# Recognizing a Sphingomonas lysozyme inhibitor domain with a helical minibinder

A surface that mixes nonpolar side chains with charges of both signs poses a double problem: a partner must cover the nonpolar groups without leaving the charged ones cut off from water or a countercharge. Such a site occurs on the target here, a C-type lysozyme inhibitor domain-containing protein from Sphingomonas.

Target sequence: MIRLFIASLALAAVPASAQQPALTFETGKALPISPGAWSYSATPAGSEARYGNLLSIRCDRTSRTVIISRPGTPPAVLSIATSALTRAIPSTGRVAATDPLLDAIAFSRGRFLVWGGAGATLAIPSWPEAARSIEDCRI

Starting 85-residue binder: QFESNAEEREFILRELEEMAEKLKDQGRAGARYAKRARQVYDTYRDREDGDSAEVVEELAEYFEILKSHVEELERWIAEEAAAAQ

Computed backbone of the complex, before any changes:
């Protein structure tokens, strides 16, 4: 006499997590503009454009590079979205003064986005102070 | 004020062409902004749906950015001239 034990394995349907779309320039239009204002100042090595205490875009003429940084511990990757392109750059935040990313930032339609690290995603207005610092490195 | 998208588009394209001509001889930054103004002009002049509200809004956003950058460049040139005293 063979006894058949059927172990009913209840397949619990794991609800599919709502997939958040990857952050893009277009999806980032829903973000409020990060509070702050641009300022520009000369430095011994070039210049710096700062958006409040949230972002710095600094020209280093000595190396002919621009450094894009957030306050605090650098992320492994800093991500930037513009109307023309989206790029991830190394934790140094340093790009060549001729890098097309810099033009994409300066001429982004209305805003550009910055994320990476511990802080909130930034939505930063495309005002001319950043472009002025970038051009300081292209003389 | 503009009565139509087509009127606004025509105005902006004319302004971009004038901006490019004005800036081409104003140093490296001037030449770069003139090139950018010309690129925007060429792109939007030839745009198939060029009179649509969406396309004219895109064009207007680029124009406002270029205008603000040019105004800052002119302010910068004036500051440098004043500091040379």

Every structure and binding outcome described here is computed rather than measured. In the starting model, binder helices 2 and 3 meet around target F107, with contacts extending to target R109, R132 and E135. Each candidate makes one substitution in the reference, the best binder so far.

## E64T

E64T, in helix 3, is expected to leave affinity about the same and is not kept. Neither side chain touches the target steadily. Binder R28 gains a hydrogen bond to the backbone of target I139, without evident benefit.

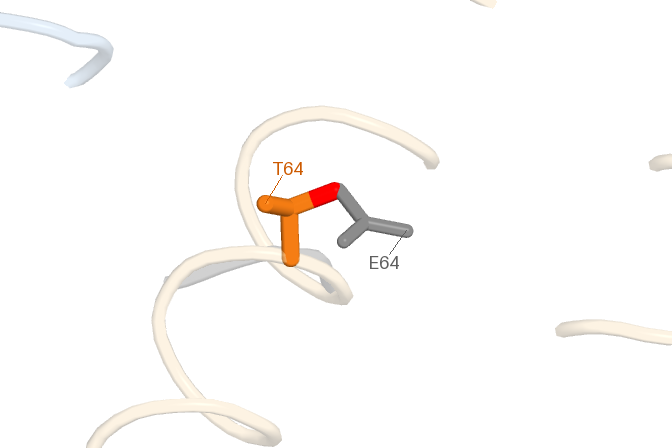
E64T, with the old side chain gray and the new one orange; target residues, blue in close-ups, are too distant to appear here. In every panel, a dashed line is a polar contact in that particular model; a bond that most other predictions lack is treated as absent in the text.

## W76N

A large loss of affinity is predicted for W76N, so tryptophan stays. From helix 3, its indole lies against target R132 and D136, whereas the asparagine variant cannot be placed on the target with confidence. A small amide probably cannot replace that broad surface.

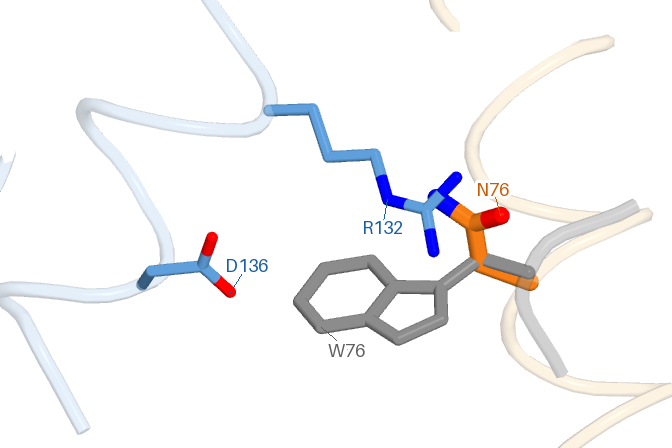
W76N laid onto the reference pose, with target R132 and D136.

## I65V

I65V is expected to enhance affinity greatly and becomes the reference. Valine keeps this helix 3 position against target F107 and R109 and adds target S126. Binder E58, E61 and Y62 gain contacts with target R109, K29 and S83, respectively, while binder H69 leaves target A131. Trimming one carbon may let the helix seat more snugly.

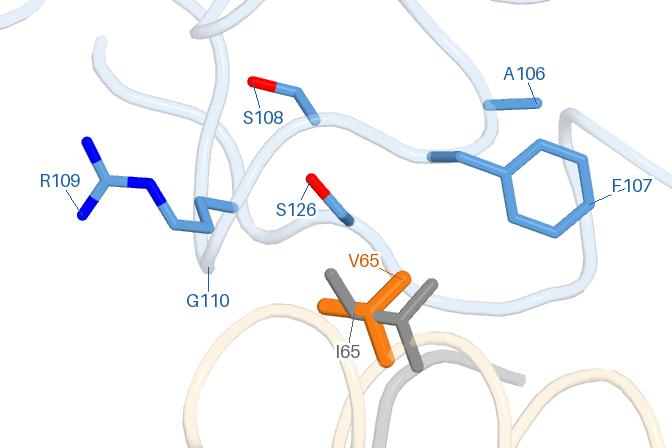
I65V among target A106, F107, S108, R109, G110 and S126.

## R28P

Predicted affinity rises with R28P, which is carried forward. Arginine rests against target I139; proline has no steady target contact, though binder H69 now reaches target W127. Proline often suits the beginning of a helix, so the benefit may come from shaping the start of helix 2.

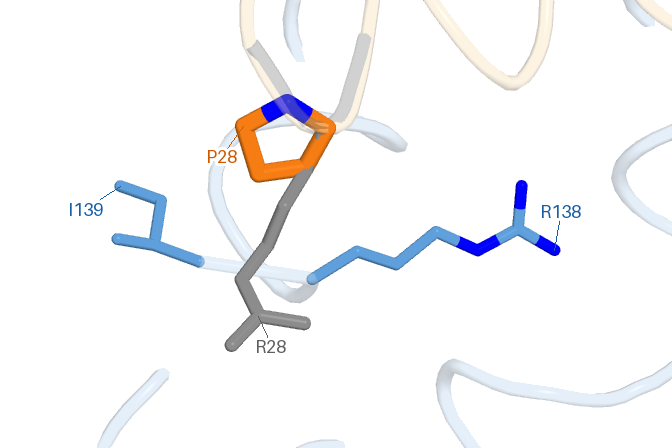
R28P near target R138 and I139.

## R32A

R32A, in helix 2, is expected to reduce affinity sharply and is set aside. Arginine forms a salt bridge with target E135 and lies against target R138 despite their like charges. With alanine, no reliable binding arrangement emerges, suggesting that arginine helps anchor the helix.

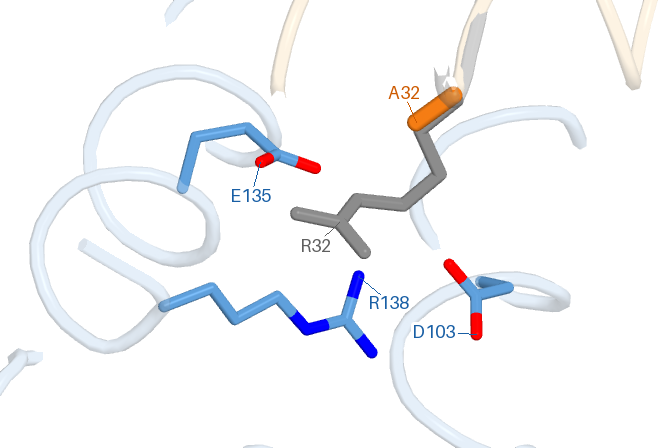
R32A laid onto the reference pose, with target D103, E135 and R138.

## W76Y

With W76Y, predicted affinity falls steeply, and the reference stands. Tryptophan here covers target R132 and E135, but tyrosine only grazes that arginine, and new packing by binder H69 and E72 does not compensate. Together with W76N, this suggests that the position needs the breadth of an indole.

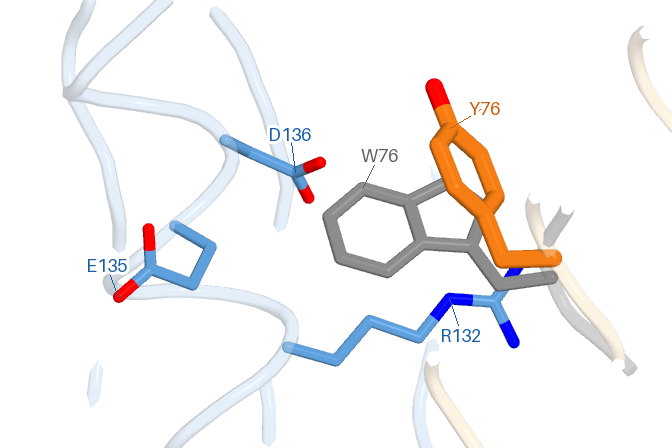
W76Y beside target R132, E135 and D136.

## E79A

Little change in affinity is expected from E79A, which is not adopted. It removes a salt bridge from late helix 3 to target R132, and binder W76 loses contact with target E135. The bridge may be dispensable because binder E72 also pairs with that arginine.

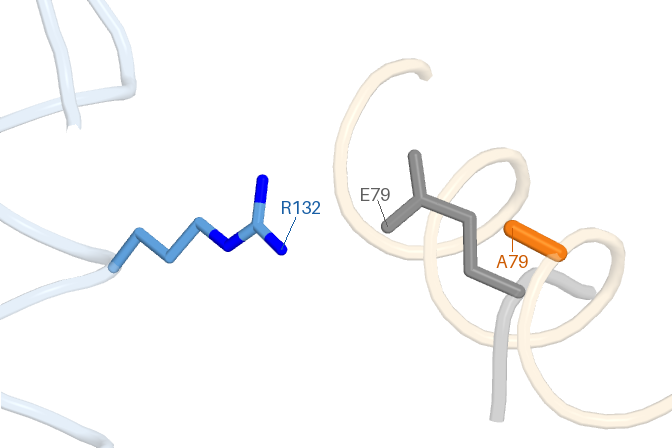
E79A opposite target R132.

## R36W

R36W is predicted to be roughly neutral for affinity, so the reference is unchanged. Both side chains reach from helix 2 to target F107, and the larger ring finds no additional steady partner.

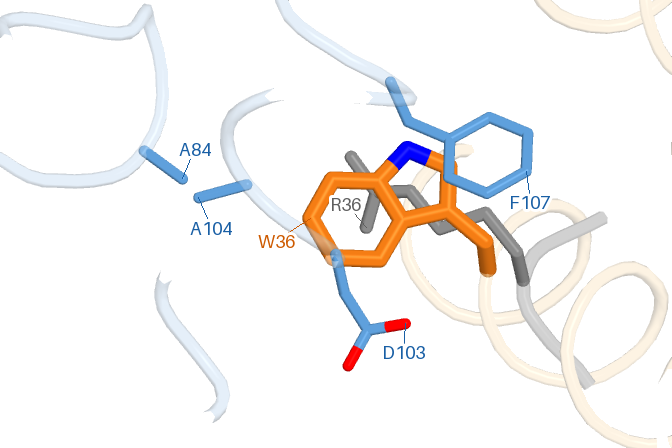
R36W with target A84, D103, A104 and F107.

## Y33D

Y33D is expected to reduce affinity greatly and is discarded. Tyrosine on helix 2 contacts target F107 and E135; aspartate holds neither, and the binder adopts a different pose. A short carboxylate is probably ill suited to a place between a nonpolar ring and another acid.

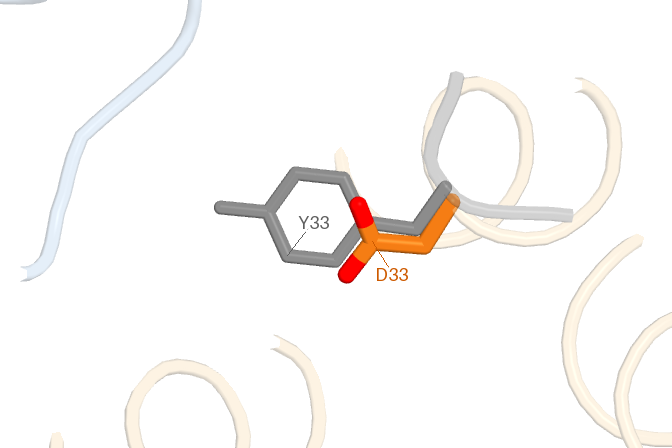
Y33D with the reference binder laid onto the new pose and no target residue near enough to draw.

## E72A

Predicted affinity holds about level with E72A, which is not retained. Alanine on helix 3 still touches target P128 but gives up the salt bridge to target R132, while binder W76 trades target E135 for P128. As with E79A, one bridge to this arginine appears expendable; removing both is untested.

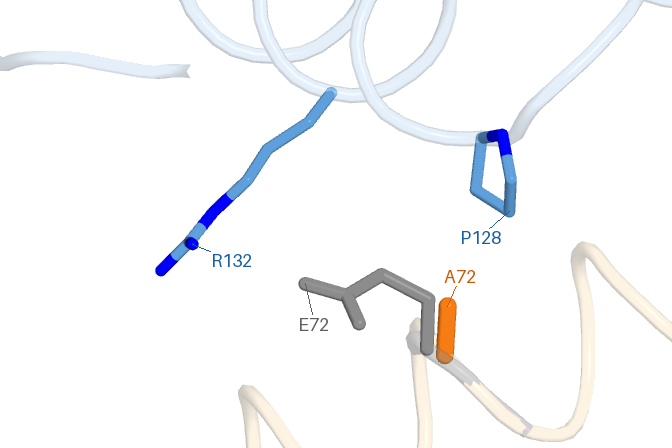
E72A beside target P128 and R132.

## E61D

E61D, in helix 3, is expected to reduce affinity, and glutamate stays. Both acids touch target R109, but only glutamate forms a salt bridge with it. Aspartate, one methylene shorter, probably lacks the reach.

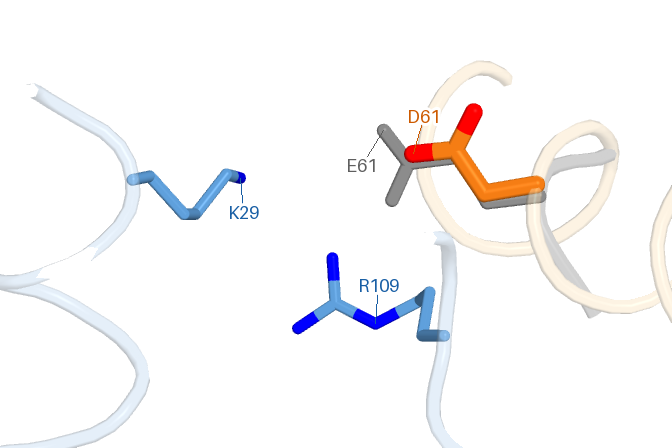
E61D with target K29 and R109.

## R32K

R32K brings a large drop in predicted affinity and is rejected. Lysine keeps the salt bridge to target E135 and adds one to target D103, but stops packing against target R138 while remaining near its charge. Binder A29 and Y33 lose target E135, and binder Y62 loses its hydrogen bond to target S83. Since alanine also fares poorly, arginine's flat guanidinium group seems to supply a geometry that charge alone cannot.

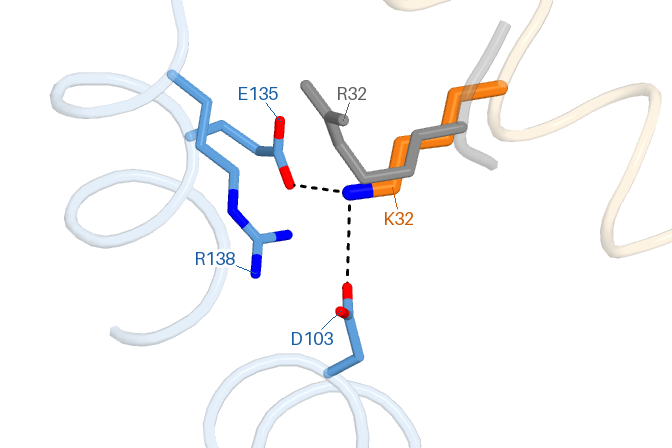
R32K among target D103, E135 and R138.

## Y33F

Affinity is expected to fall sharply with Y33F, so tyrosine remains. Phenylalanine preserves the contacts with target F107 and E135, although binder H69 loses target W127. The hydroxyl appears to matter, but the contacts do not explain so large an effect.

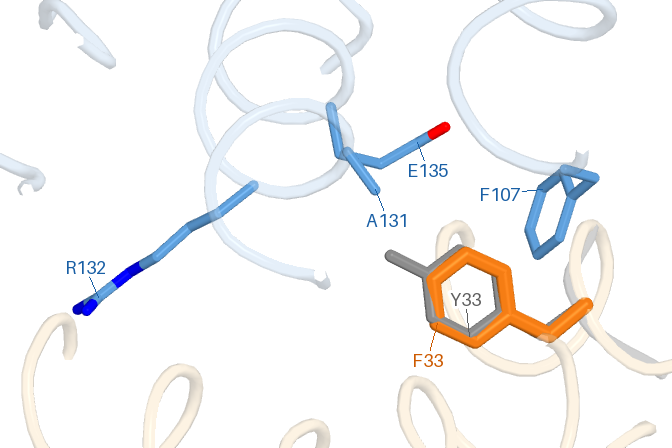
Y33F with target F107, A131, R132 and E135.

## H69Y

H69Y is predicted to reduce affinity severely and is not kept. Both residues donate a hydrogen bond from helix 3 to the backbone of target A106 and touch target F107 and P128. Tyrosine exchanges target W127 for packing against A106 and A131. Meanwhile, binder A29 loses target E135, and binder E72 loses its bridge to target R132. The larger ring may push the surrounding interface out of register.

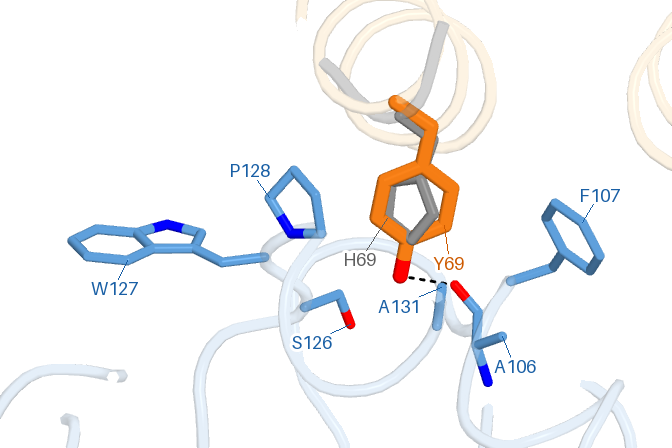
H69Y among target A106, F107, S126, W127, P128 and A131.

## L23Y

L23Y is expected to enhance affinity and joins the reference. Neither residue at this helix 1 position contacts the target steadily. Elsewhere, binder R32 gains target F107, binder S68 gains target P128, and binder H69 shifts from target W127 to A131. The effect is presumably indirect, perhaps through the packing of the binder's own helices.

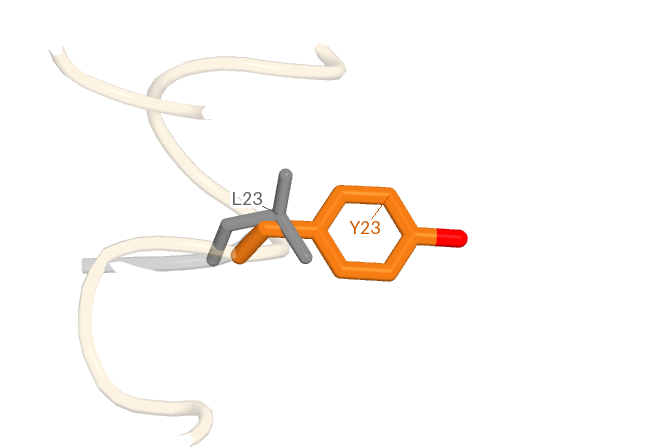
L23Y, with no target residue close enough to be shown.

## R36A

An increase in affinity is predicted for R36A, and this candidate becomes the reference. Alanine still touches target F107, while the contact with target A131 passes from binder H69 to Y33. Given that tryptophan does no better than arginine, a methyl group may supply enough contact while leaving its neighbours room to settle.

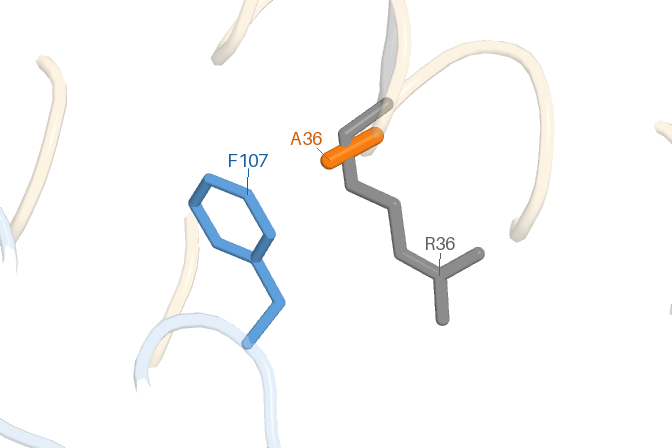
R36A against target F107.

## Y62F

Y62F is expected to make no appreciable difference to affinity, and the reference stands. The helix 3 ring stays against target R109 but loses the hydrogen bond to target S83. That bond may be worth little more than the bonds to water it replaces.

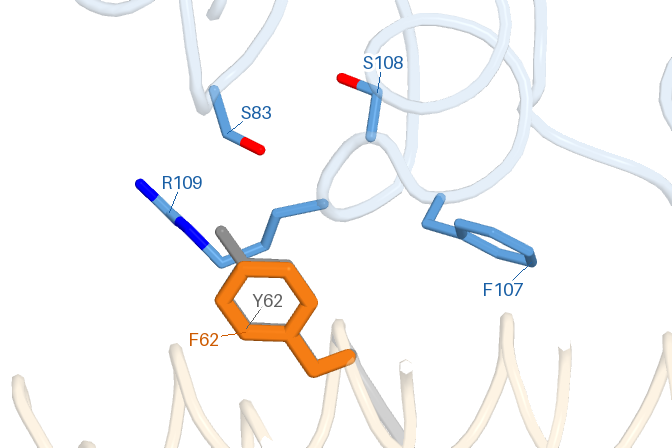
Y62F with target S83, F107, S108 and R109.

## L23Y, R28P, R36A and I65V together

The best design carries these four substitutions. Its interface is modelled with confidence, and its predicted affinity is far above that of the start.

Final sequence: QFESNAEEREFILRELEEMAEKYKDQGPAGARYAKAARQVYDTYRDREDGDSAEVVEELAEYFEVLKSHVEELERWIAEEAAAAQ

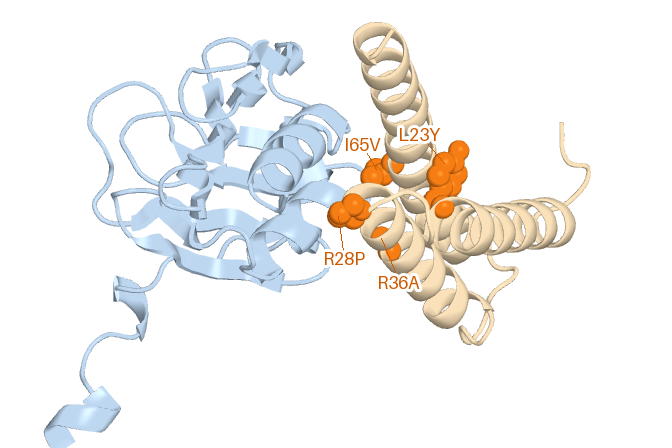
The final complex, with the target pale blue, the binder pale orange and the substituted side chains as orange spheres.

## What this target asks of a binder

The predictions favor a close fit around target F107, supplied by binder Y33, A36, V65, L66 and H69. Modest size suits several of these positions: valine over isoleucine at 65, alanine over arginine or tryptophan at 36, and histidine over tyrosine at 69. Position 33 calls for tyrosine, hydroxyl included.

Around this core, the models favor binder R32 against target E135, the broad ring of binder W76 over target R132, and the reach of binder E61 toward target R109. Binder Y23 and P28 appear to help indirectly. The hydroxyl of binder Y62 and the acids at 64, 72 and 79 are individually dispensable.

The changes to avoid are smaller side chains at binder positions 32, 33, 61 and 76, and a larger ring at 69. At these sites, even substitutions that conserve charge or aromatic character are expected to reduce affinity.